Student: The target is the chemotaxis protein CheW from Betaproteobacteria: MEAGKHLVKLRDFSTQLAERLKAAPQTAAEPTRLAVRIGAENYLLAMEQAGEIVSVPDIAPVPWTKPWYRGLANVRGRLVGVIDLMQLSGRPPLAADQASQMLVLGEALKVNAAILVTRAFGLRNLKDLEPVGRNGEGAPSWEAGRFRDLNGTVLTELDLGRLVTAEAFASIGI

The starting nanobody, numbered sequentially along its chain, is: QVQLVETGGGLVQPGGSLRLSCTASGFISSIEFMTWYRQAPGKQRELVAVIKTSSGDTNYTDSVRGRFTISRDNTKNMVYLQMNSLKPEDTAVYYCNVILNPSWGQGTQVTVSS

Co-folded model of the target and the binder:
Amino acid sequence: MEAGKHLVKLRDFSTQLAERLKAAPQTAAEPTRLAVRIGAENYLLAMEQAGEIVSVPDIAPVPWTKPWYRGLANVRGRLVGVIDLMQLSGRPPLAADQASQMLVLGEALKVNAAILVTRAFGLRNLKDLEPVGRNGEGAPSWEAGRFRDLNGTVLTELDLGRLVTAEAFASIGI
Amino acid sequence: QVQLVETGGGLVQPGGSLRLSCTASGFISSIEFMTWYRQAPGKQRELVAVIKTSSGDTNYTDSVRGRFTISRDNTKNMVYLQMNSLKPEDTAVYYCNVILNPSWGQGTQVTVSS
């Protein structure tokens, strides 16, 4: 799947997934993950935790918020809080040319937020991924296992449920 | 999680004033910011005003600065929007919310018309 400003590519991707689930119901028991790039890092997201990927609209800053809370963006009439996950994770801020899209979090997470992403680039089935060792350092609680895909790409499983319940995420003000 | 109820809207002539109220209920002990938004017919919802609960500091969108005042009752779970010098372009449904809360109240209609 190509990343870009057009919602059509992600929608087509999700449509293909939905059609495969209808044709082979037992594959619904095998978790499929959305692969996204955020800056220099690759992540795997559970499909039920992901909402949609959209181009980043204008962001209205909210004063007295931490830098990782970029402000409010309008997605088809809904205002969502825009998150720089790299900064929240204690890493350098995501550069503007690496933040052309954002992933609106799934409604099941009960948080009105979106994460800046560089691009979505595919689906992965966990059966096709080889677990690899951890980095072993003070990784944030929302970074779960690490995997290698069939192309040799290393991806980190991002648990959005752990993200939205993390103490750091709940503390937006400076 | 947090439930919002907006009141105080109504019909007013240009140059008039209204005071909107917002009652927040539910789990609110960690609320850092309270905000007012508005949505005019056919337009997207926009931020109007914000108050930081710990400091009382406020900010506003440019089109209302100097005319609208957001305030909070420290003894109640209430936030207010005092709207002065109202203009027809202020006509909208007004909503309050807290940052990251996915649930919206019904809003309160403000209509500025002669």

Tutor: All structures here are computed, and each effect comes from comparing predicted interfaces rather than from measurement.

Student: With the starting nanobody as the template, what does P102G do? That proline rests against target K110.

Tutor: The mutant comes out behind in the prediction and has no reliable placement on CheW. Glycine may loosen a CDR3 loop that proline holds in shape.

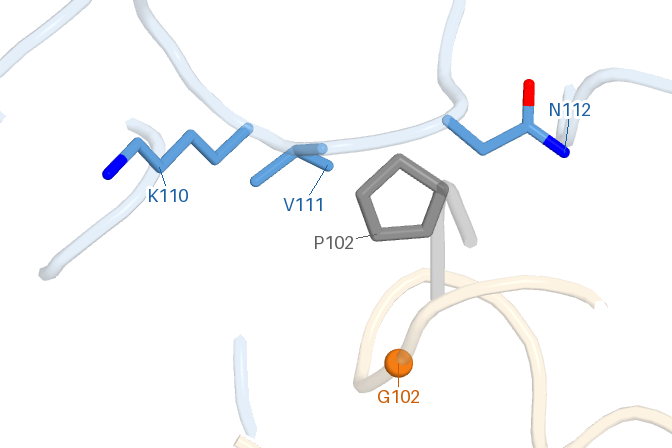
P102G is overlaid on the template's pose, with the old residue gray, the new one orange, and target K110, V111 and N112 blue. Here and below, any dashes link polar atoms that lie close in one sampled model; the text counts only contacts that most of the models share.

Student: In CDR2, binder D57 touches target W64. How does D57E fare?

Tutor: The prediction is essentially unchanged, so D57 stays. Glutamate also touches W64, and its extra length apparently adds little.

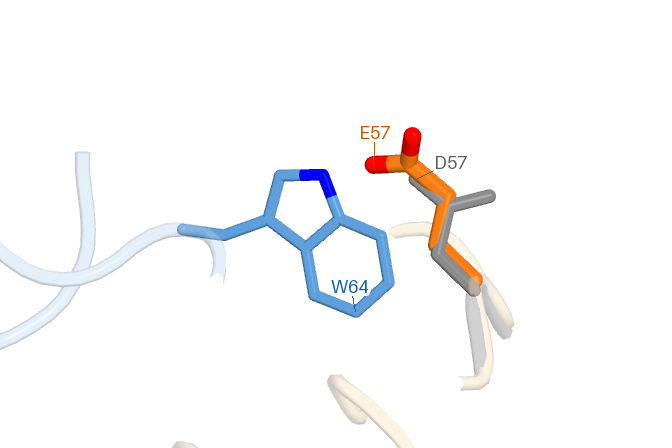
D57E is shown beside target W64.

Student: What about D57Y, at that same contact with W64?

Tutor: The predicted effect is strongly negative, and no dependable binding arrangement emerges. This template may struggle to accommodate the ring, though the contacts cannot show why.

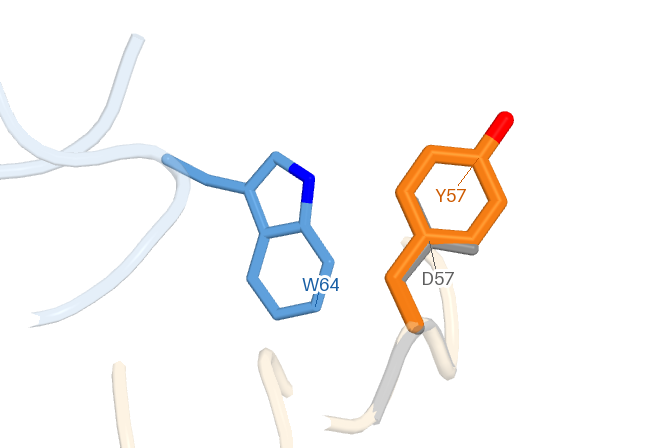
D57Y is overlaid on the template's pose near target W64.

Student: Binder I99, in CDR3, lies against target Y69. What happens with I99Y?

Tutor: It is predicted to weaken binding. The nanobody's position becomes uncertain, perhaps because an aromatic ring fits poorly where the smaller isoleucine sits.

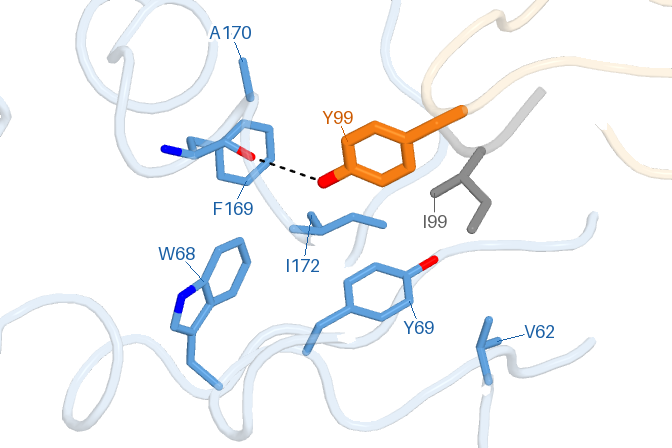
I99Y appears among target V62, Y69 and I172.

Student: E32 in CDR1 touches target S171 and I172 and hydrogen-bonds to the backbone of I172 and G173. What does E32L do?

Tutor: It comes out far behind in the prediction, without a convincing docked structure. Leucine's side chain cannot form those hydrogen bonds, which probably help anchor CheW's C-terminal stretch.

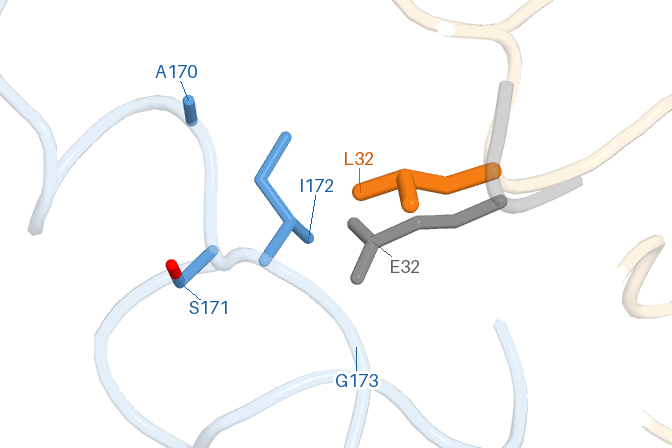
E32L is shown with target S171, I172 and G173.

Student: And V50Y, where the CDR2 valine meets target P63?

Tutor: That replacement is computed to be highly unfavorable. The complex is no longer modelled with confidence, and I suspect tyrosine crowds the target loop around P63.

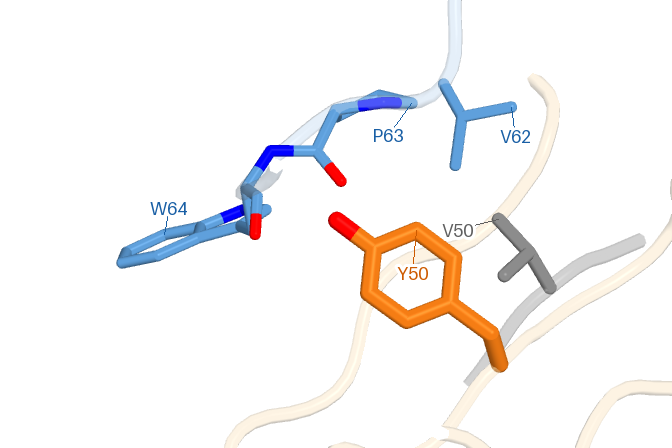
V50Y appears beside target V62, P63 and W64.

Student: L100 in CDR3 contacts target V111, F169 and I172, and its backbone hydrogen-bonds to that of N112. What about L100Y?

Tutor: It is predicted to strengthen binding and becomes the template. Tyrosine keeps those contacts, reaches target Y69, I83 and A113, and hydrogen-bonds to the backbone of F169. Nearby, target I172 gains contact with binder F33 and I99, while E32 stops resting against it but keeps its hydrogen bond. The ring probably fills a largely hydrophobic pocket more completely, with a polar partner available for its hydroxyl.

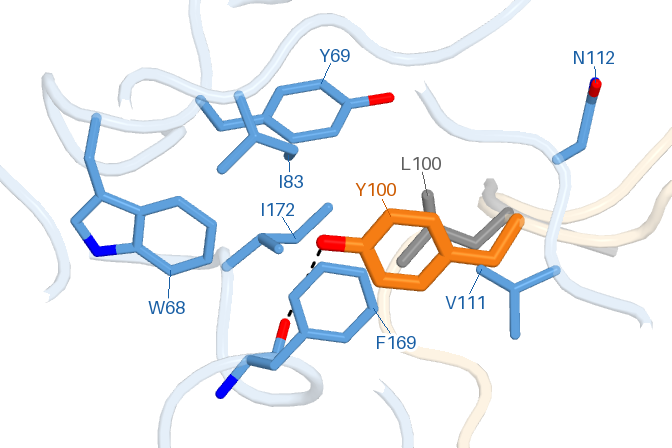
L100Y is surrounded by target Y69, I83, V111, N112, F169 and I172.

Student: Binder I99 now touches both Y69 and I172 on the target. How does I99W compare?

Tutor: It falls far behind the template in the prediction. Tryptophan keeps both neighbors, reaches target V62 and hydrogen-bonds to Y69, but the nanobody shifts and its F33 loses target I172. As with tyrosine here, bulk seems to be the problem, and added local contacts need not make up for a disturbed overall fit.

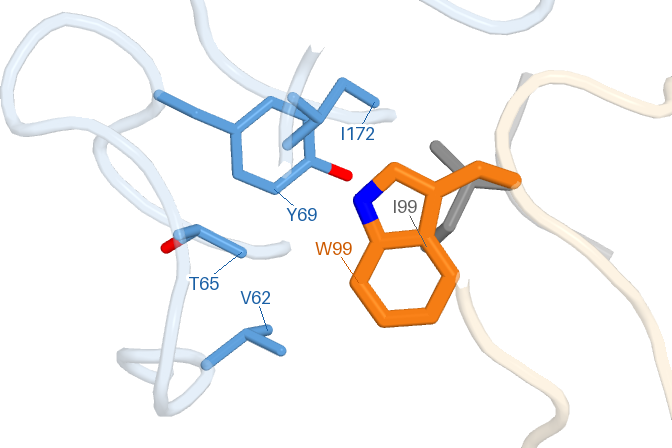
I99W is shown with target V62, T65, Y69 and I172.

Student: Binder Y100 occupies its pocket and bonds to the backbone of target F169. What is the effect of Y100F?

Tutor: The predicted effect is negative, so tyrosine stays. Phenylalanine retains the pocket contacts and the backbone bond to N112, and even adds target G81, but the bond to F169 disappears. Since the two residues differ only by a hydroxyl, that bond probably supplies part of tyrosine's advantage.

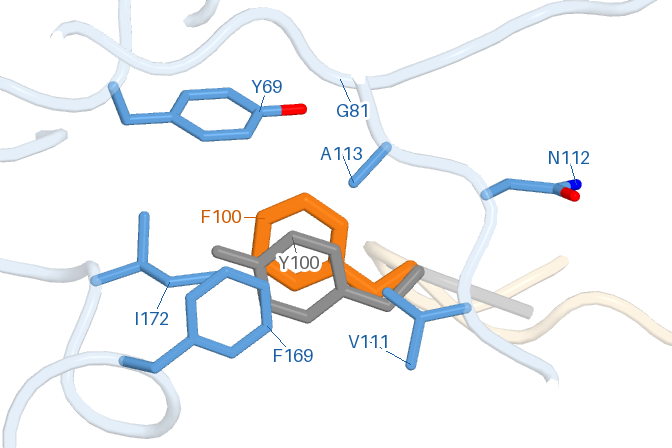
Y100F appears among target Y69, G81, V111, F169 and I172.

Student: Binder E32 still touches target S171 and bonds to the backbone of I172 and G173. What does E32S give?

Tutor: It is computed to be unfavorable. Serine only grazes target A170 and I172, and the hydrogen bonds are gone. Taken with leucine, this suggests the position needs both reach and a hydrogen-bond acceptor, which glutamate provides together.

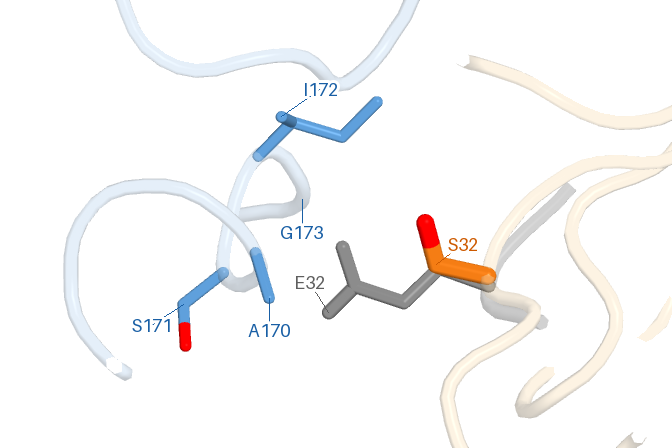
E32S is shown near target A170, S171, I172 and G173.

Student: Back at binder P102, which leans on target K110, what about P102L?

Tutor: This mutant is predicted to weaken binding. Leucine touches target K110 and N112, and binder Q1 gains a hydrogen bond to the K110 backbone, so the contacts do not explain the decline. With glycine also behind, proline's constraint on the loop may be what matters.

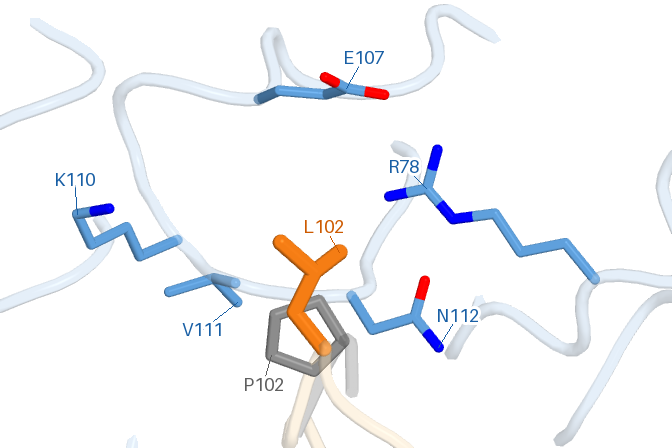
P102L appears beside target K110, V111 and N112.

Student: K52 in CDR2 lies against target W64 and hydrogen-bonds to the backbone of I174. How does K52T do?

Tutor: The predicted effect is large and negative. Threonine still meets W64 but loses the bond to I174. It is probably too short, whereas lysine can carry a positively charged donor out to the end of the target chain.

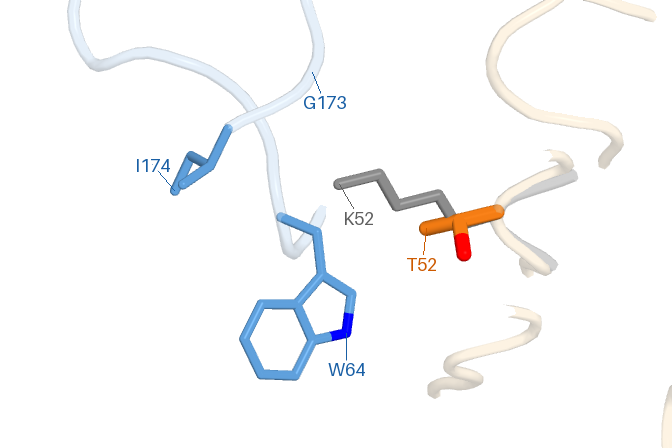
K52T is shown with target W64, G173 and I174.

Student: Binder D57 still contacts target W64. What does D57Y do now that the template carries Y100?

Tutor: This time it comes out about level in the prediction, and it is not kept. Tyrosine sits against W64, as aspartate does. Perhaps firmer anchoring through Y100 lets the complex tolerate a ring here. The same replacement can evidently fare very differently on different templates.

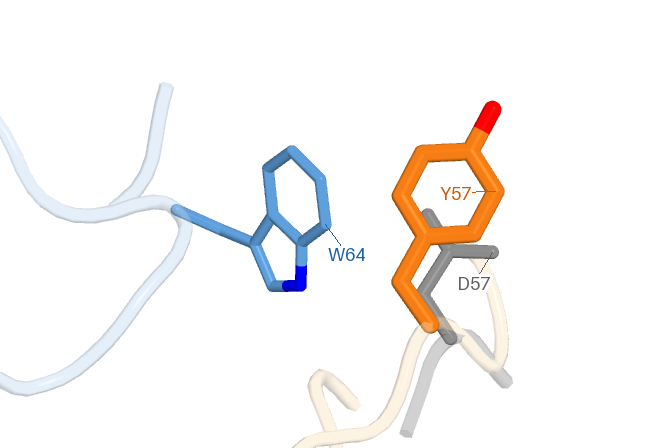
D57Y appears next to target W64.

Student: I31 in CDR1 makes no consistent contact with the target. What happens with I31Y?

Tutor: It comes out ahead in the prediction and becomes the template. Tyrosine makes no lasting target contact either, and binder R45 loses a contact with target L79, so the contacts do not account for the gain. An indirect effect on the loop carrying E32 and F33 is possible, but that is a guess.

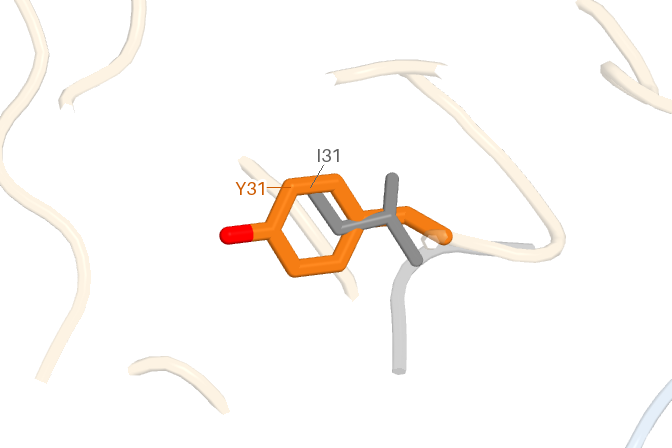
I31Y is shown with no target residue close enough to draw.

Student: On this template, what does D57L do at the contact with target W64?

Tutor: Its computed effect is roughly neutral, so aspartate remains. Leucine touches W64, while binder K52 loses its own contact with that ring. Quite different side chains can meet W64 from position 57, seemingly without adding anything.

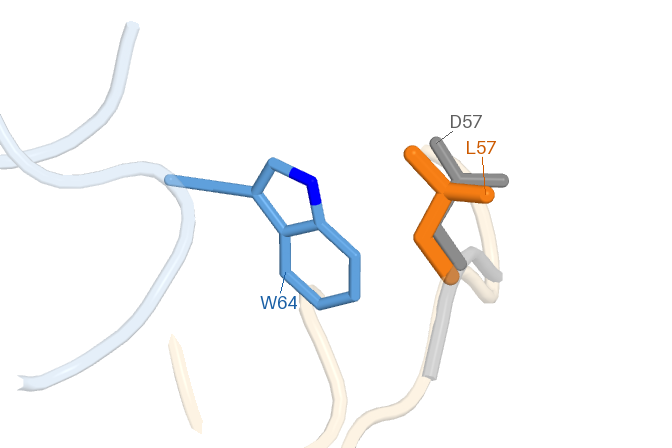
D57L is shown alongside target W64.

Student: Which design is best overall?

Tutor: The I31Y+L100Y mutant, which comes out far ahead of the starting nanobody in the prediction and has a confidently modelled interface. Its sequence is: QVQLVETGGGLVQPGGSLRLSCTASGFISSYEFMTWYRQAPGKQRELVAVIKTSSGDTNYTDSVRGRFTISRDNTKNMVYLQMNSLKPEDTAVYYCNVIYNPSWGQGTQVTVSS

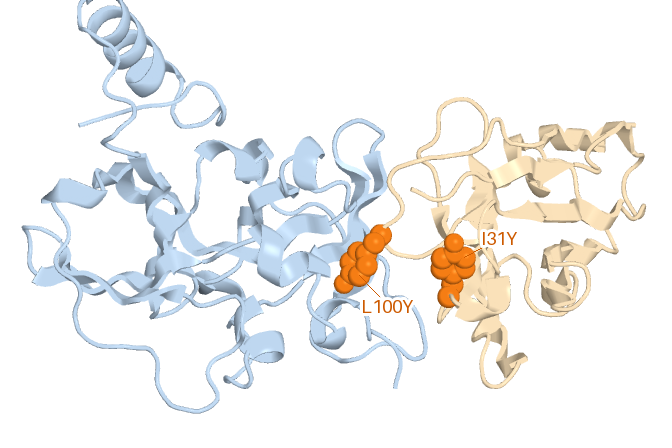
The final complex shows CheW in pale blue and the nanobody in pale orange, with the I31Y and L100Y side chains as orange spheres.

Student: So what does this target want from a binder?

Tutor: The predictions favor tyrosine at binder position 100, filling the pocket around target Y69, I83, V111 and F169 while bonding to its backbone. They also favor long polar side chains, E32 and K52, that reach the backbone of CheW's C-terminal stretch, along with proline at 102 and, for unclear reasons, tyrosine at 31. Binder F33 and N59 meet the target's W64 loop, and framework Y37, Q44, R45 and W104 cover the strands bearing target L72, N74 and L79, though no replacement tests these contacts.

Compact hydrophobic residues are favored over aromatics at binder positions 50 and 99, and nothing tried at 57 improves on aspartate. The predictions argue against crowding the interface or giving up hydrogen bonds to the target's backbone, even when a replacement gains other contacts.